The site on this nucleotidyltransferase family protein from an unclassified Verrucomicrobium offers few polar side chains at its center. A helix runs out into a loop rich in alanine, glycine and proline, with charged residues around the edge. A binder must cover small nonpolar groups while satisfying exposed backbone.

Target sequence: MPSPAMPTTAILLLAAGSSSRLGRPKQLLPYGQGTLLRHAAQTAIAAALGPVIVVLGSSAPECRETLLDLPVKLVTNPRWQEGMGTSLACGMQSVSEADHKAVIIMLCDQPAVTAAMLRALVQHQHQQSHLHGAGCSMVVSRHDENGTLGPPVLFAAQHFPQLRLLQGHEGARALFRQQPPAELGYLPCPEAAFDIDTEQDVAALAHR

Starting nanobody: EVQLVESGGGLVQAGGSLRLSCVASGIITNLNAMAWYRQPPGNERDWVATIYGTKIDYADSVKGRFTVSRDNAKNTLYLQMNSLEPEDTATYYCWDQYRQIWGQGTLVTVSS

All structures here are computed, and whether a change helps or harms binding is a prediction that no experiment has checked. Numbering runs sequentially along each chain rather than following an antibody scheme.

At the start, the nanobody's CDR2 lies against the target helix and CDR3 against the loops. Its framework joins in: Y37 hydrogen-bonds to the target's A48 backbone, while R45, W47 and W102 rest on target M6, R119 and T8, respectively. Every replacement is in the nanobody and is judged against the running best.

## Trial 1

W95N with Q100N is strongly disfavored by the calculation. In CDR3, W95 covers target T8 and A48, and Q100 lies against target P51. The variant has no reliable placement, so its contacts are unknown. A small amide probably cannot replace the indole's broad nonpolar face, though the shortening at 100 may also matter.

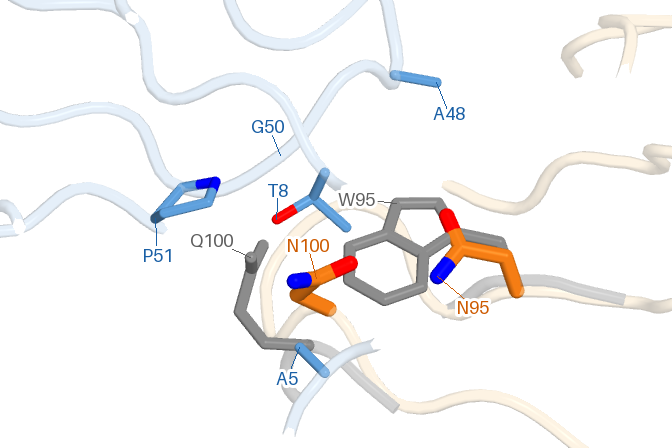
W95N and Q100N overlaid on the earlier pose near target T8, A48 and P51, with old side chains gray, new ones orange and target residues blue. Only one of the repeated predictions is pictured each time, with dashes for its possible hydrogen bonds; only those that persist from model to model count as bonds in the text.

## Trial 2

The calculation heavily disfavors A33V with T50G. A33 in CDR1 grazes target I45, and T50 in CDR2 sits on target A46. Valine adds branching while glycine removes a side chain, and either could explain why no convincing complex emerges.

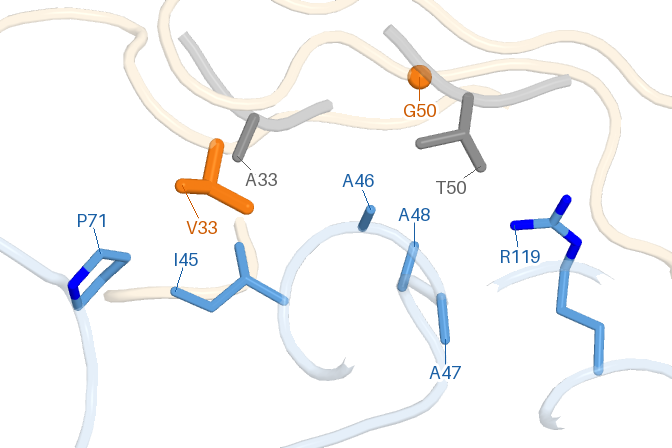
A33V and T50G near target I45, A46 and A48.

## Trial 3

T50S with Y98F is also strongly disfavored, leaving the docking uncertain. Serine drops a methyl beside target A46, and phenylalanine drops the hydroxyl from the CDR3 ring on target P71. The old contacts do not explain so large a response to such modest changes.

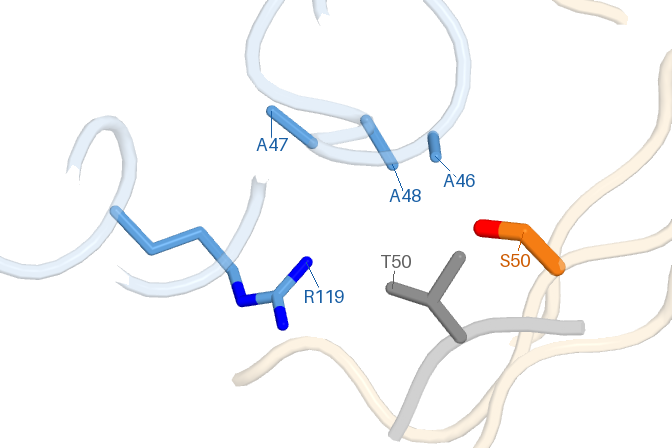
T50S near target A46, A48 and R119.

## Trial 4

Q97M with Q100N is disfavored by a wide margin, with no dependable pose. The Q97 hydrogen bond to the target's G50 backbone is one that methionine's side chain could not reproduce. That is a plausible cost, although the shorter residue beside target P51 confounds it.

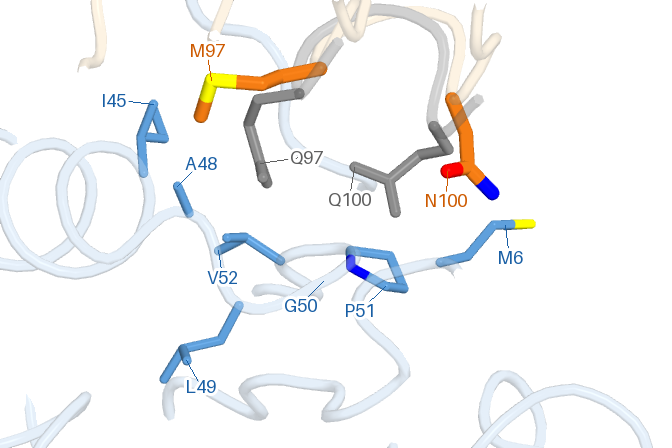
Q97M and Q100N near target G50 and P51.

## Trial 5

T54S with Y98W is favored by the calculation, and this variant becomes the running best. Where tyrosine meets only target P71, tryptophan spreads across D69, L70 and P71, and the nanobody's Q97 now reaches P71 too. Wider coverage of the loop is the likely benefit, since CDR2 position 54 makes no lasting contact in either form, but the two are not tested apart.

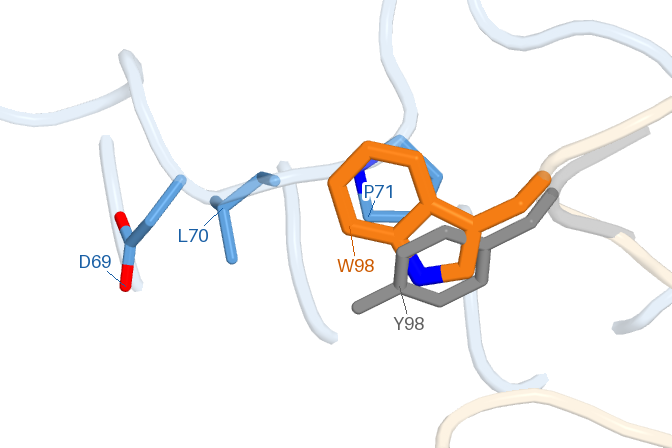
Y98W against target D69, L70 and P71.

## Trial 6

The calculation strongly disfavors A35H with Q100R and cannot place the variant securely. A35 in CDR1 just brushes target A48, so a histidine ring may be too bulky there. Arginine also brings length and charge to the contact with target P51.

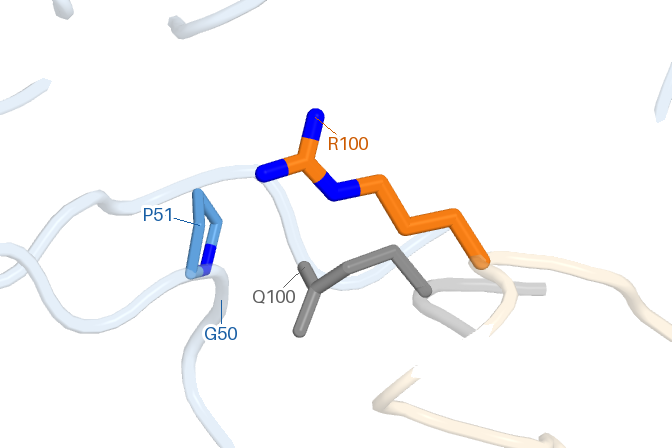
Q100R near target G50 and P51.

## Trial 7

Y52S with W98M is heavily disfavored. In the running best, Y52 of CDR2 lies across target Q42, I45 and A46 and hydrogen-bonds to Q42. Serine cannot span that helix face, and methionine gives up the ring on target D69 to P71. Together these losses may explain the unresolved pose.

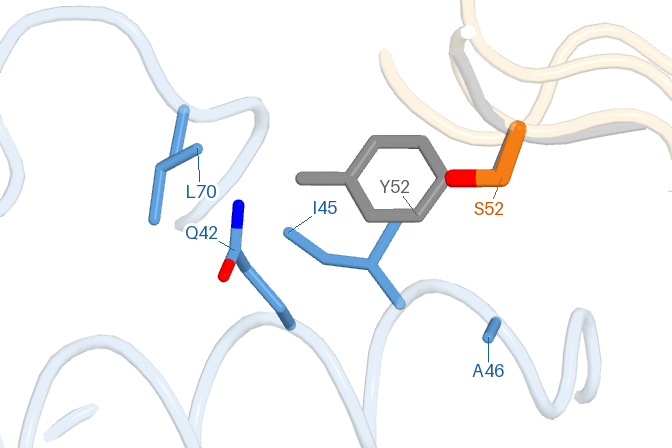
Y52S overlaid on the earlier pose near target Q42, I45 and A46.

## Trial 8

Y52H with Q100S fares similarly, being strongly disfavored with no trustworthy complex. Histidine keeps a ring, but a smaller, more polar one that may cover target I45 and A46 poorly. Serine meanwhile has less reach toward target P51.

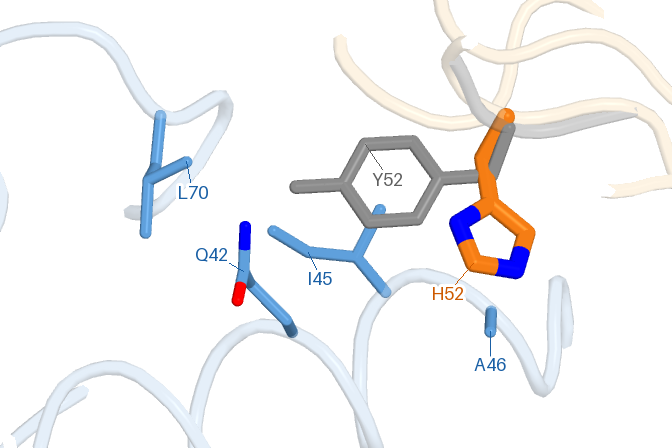
Y52H overlaid on the earlier pose near target Q42, I45 and A46.

## Trial 9

Pairing Y52L with W98I is sharply disfavored by the calculation. Branched aliphatic side chains replace the flat rings on the target's helix and its P71 loop, and the binding mode becomes uncertain. Hydrophobicity alone appears insufficient at one or both positions.

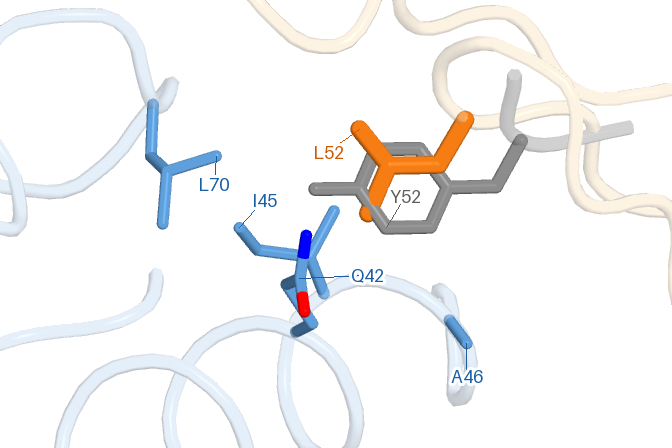
Y52L near target Q42, I45 and A46.

## Trial 10

The calculation disfavors Y52F with Q100D by a large margin, finding no firm placement. Phenylalanine retains the ring but lacks the hydroxyl that could bond to target Q42. Aspartate puts a negative charge by nonpolar target P51, so the hydroxyl's importance remains unproven.

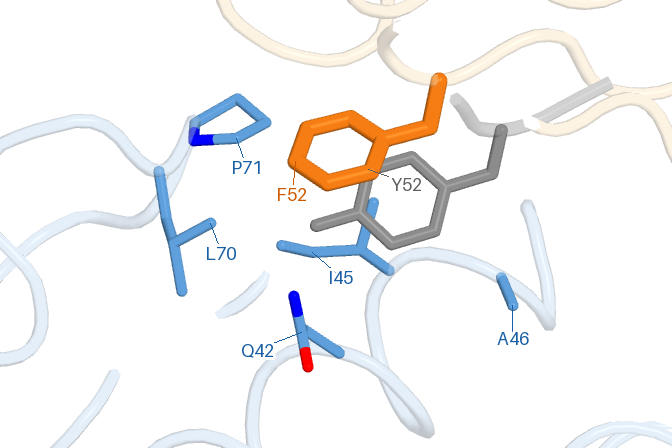
Y52F near target Q42, I45 and A46.

## Trial 11

G53D with W98R is favored, and both replacements pass into the running best. Arginine keeps the contact with target P71, presumably through its aliphatic stem, but gives up the packing on D69 and L70. Position 53 in CDR2 forms no steady contact before or after. The nanobody's Q100 gains target G50, while its T50 eases off A46 and its Q97 off P71. A positive charge near the acidic D69 may help, but the contacts do not clearly account for the gain.

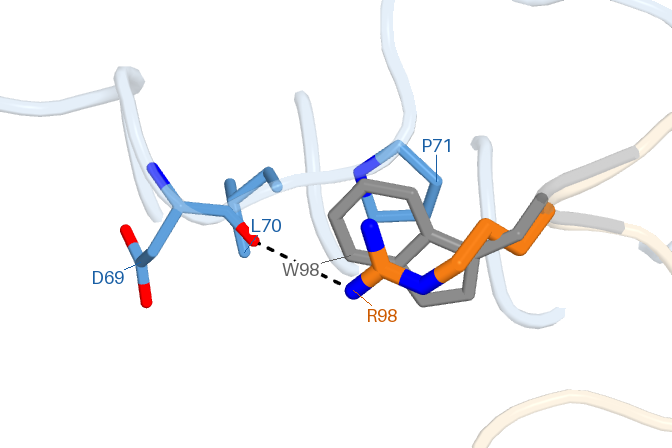
W98R beside target D69, L70 and P71.

## Trial 12

D57L with Q97G is strongly disfavored by the calculation. Leucine cannot make the salt bridge from CDR2 to target R119, and glycine removes the side chain at the target's G50 backbone while loosening CDR3. Losing both polar anchors could explain the lack of a credible pose.

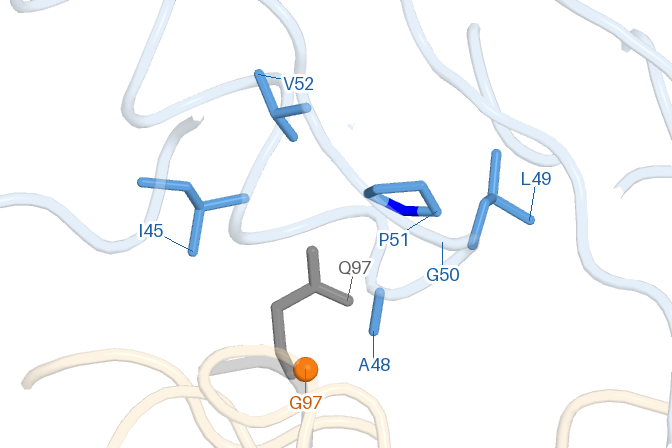
Q97G overlaid on the earlier pose near target L49, G50 and P51.

## Trial 13

For W95S with Q97S, the calculation is again heavily unfavorable, and the docking is unsettled. Serine would leave target T8 and A48 largely uncovered at 95, and is probably too short at 97 to reach the target's G50 backbone.

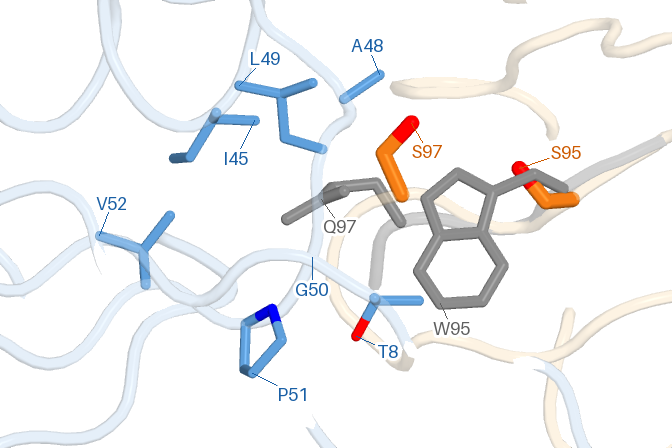
W95S and Q97S overlaid on the earlier pose near target T8, A48 and G50.

## Trial 14

The calculation favors L31G with I56L, which gives a new running best. L31 in CDR1 has no stable contact, and glycine only skims target P71; CDR2 position 56 stays clear throughout. Elsewhere, the nanobody's A33 settles onto target I45 and its framework E44 onto H126, while its T50 loosens from A48. This suggests an indirect reseating of the nanobody, for which neither replacement can be credited alone.

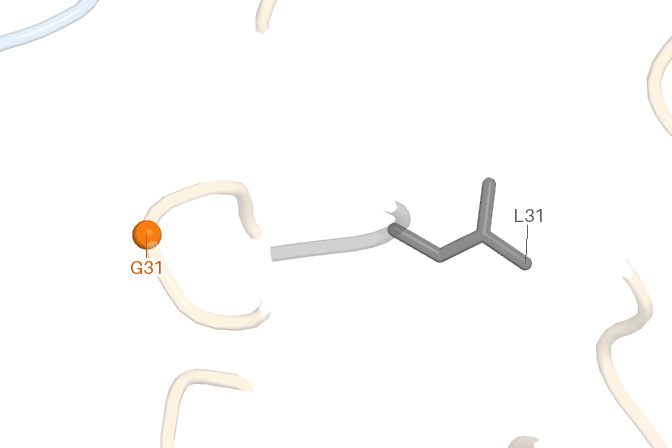
L31G with the old binder overlaid on the new pose and no target residue close enough to be drawn.

## Trial 15

T50I with W95T is sharply disfavored and yields no reliable complex. T50 now sits only lightly against target A46, A48 and R119, and isoleucine may crowd that space. Threonine at 95 offers far less surface than the indole to target T8 and A48.

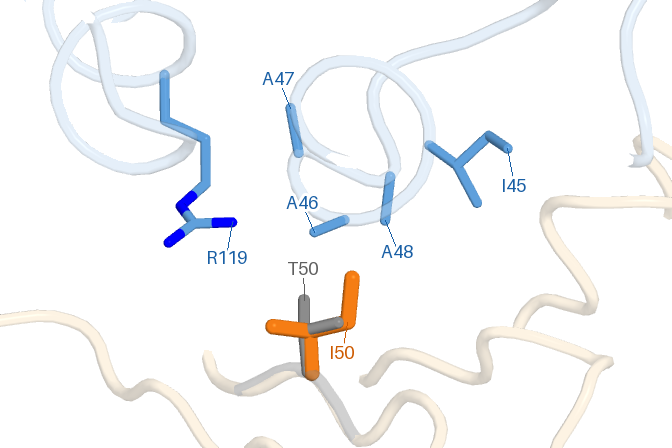
T50I overlaid on the earlier pose near target A46, A48 and R119.

## Trial 16

The calculation strongly disfavors W95S with Q97I, leaving the orientation in doubt. The indole over target T8 and A48 is again removed, and isoleucine has no polar group for the target's G50 backbone. Either loss could be responsible.

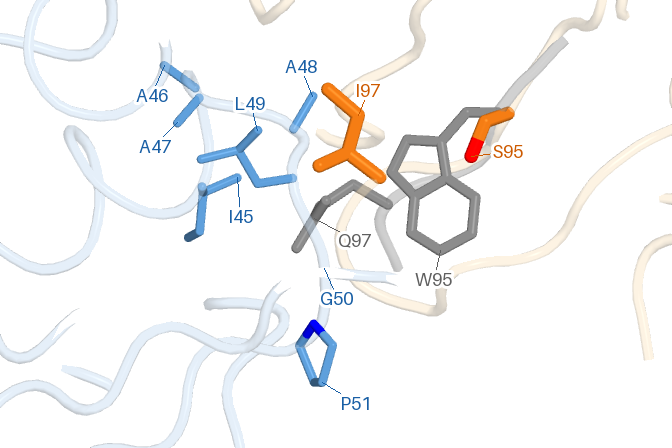
W95S and Q97I overlaid on the earlier pose near target A48 and G50.

## Trial 17

N32L with Q97Y is disfavored by a wide margin, without a well-defined pose. N32 in CDR1 makes only glancing contact with target P71. Tyrosine can hydrogen-bond, but probably not to target G50 with glutamine's geometry, and leucine may separately disturb CDR1.

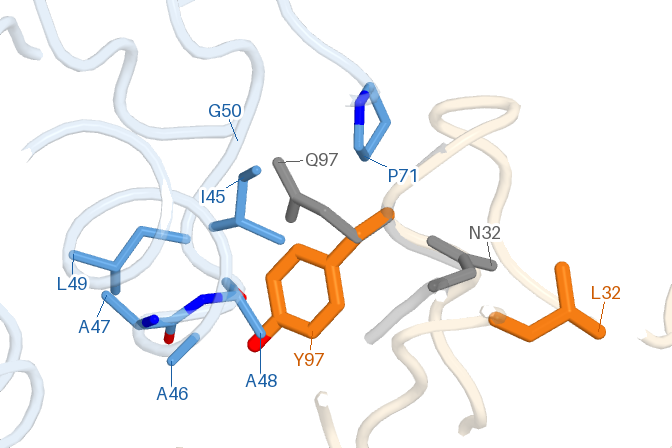
N32L and Q97Y overlaid on the earlier pose near target G50 and P71.

## What the target asks of a binder

The best design comes from trial 14 and carries L31G, G53D, T54S, I56L and Y98R. The calculation strongly favors it over the start and models its interface with confidence.

Final nanobody: EVQLVESGGGLVQAGGSLRLSCVASGIITNGNAMAWYRQPPGNERDWVATIYDSKLDYADSVKGRFTVSRDNAKNTLYLQMNSLEPEDTATYYCWDQRRQIWGQGTLVTVSS

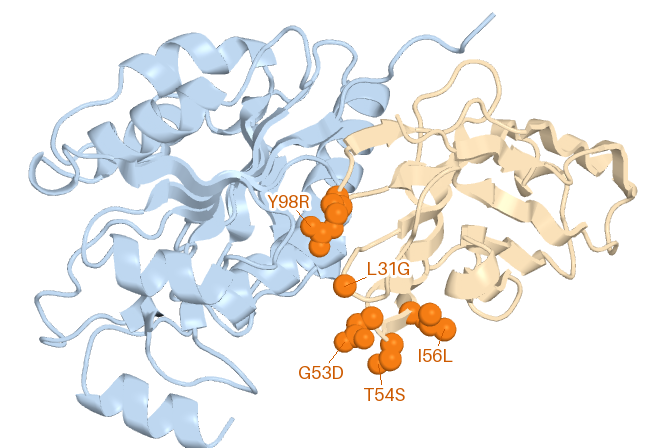
The final complex, with the target pale blue, the nanobody pale orange and side chains that differ from the start as orange spheres.

The predictions favor broad aromatic side chains over the target's small exposed groups: nanobody Y52 on Q42, I45 and A46, W95 on T8 and A48, and W102 on T8. Small A33 fits against target I45. Exposed target backbone takes hydrogen-bonding partners, with Y37 at A48, Q97 at G50 and, in the final model, R98 at D69. Position 98 accepts tryptophan or arginine against target P71, while Q100 lies along target G50 and P51.

At the rim, the model pairs opposite charges, nanobody D57 with target R119 and E44 with K101. Framework W47 and R45 add packing on target R119 and M6.

The predictions argue against shrinking Y52 or W95, exchanging Q97 or Q100, or altering T50. Because every replacement is tested in a pair, these are cautions rather than verdicts on single residues. The favored variants leave that core intact and vary position 98 and the CDR residues with little direct contact.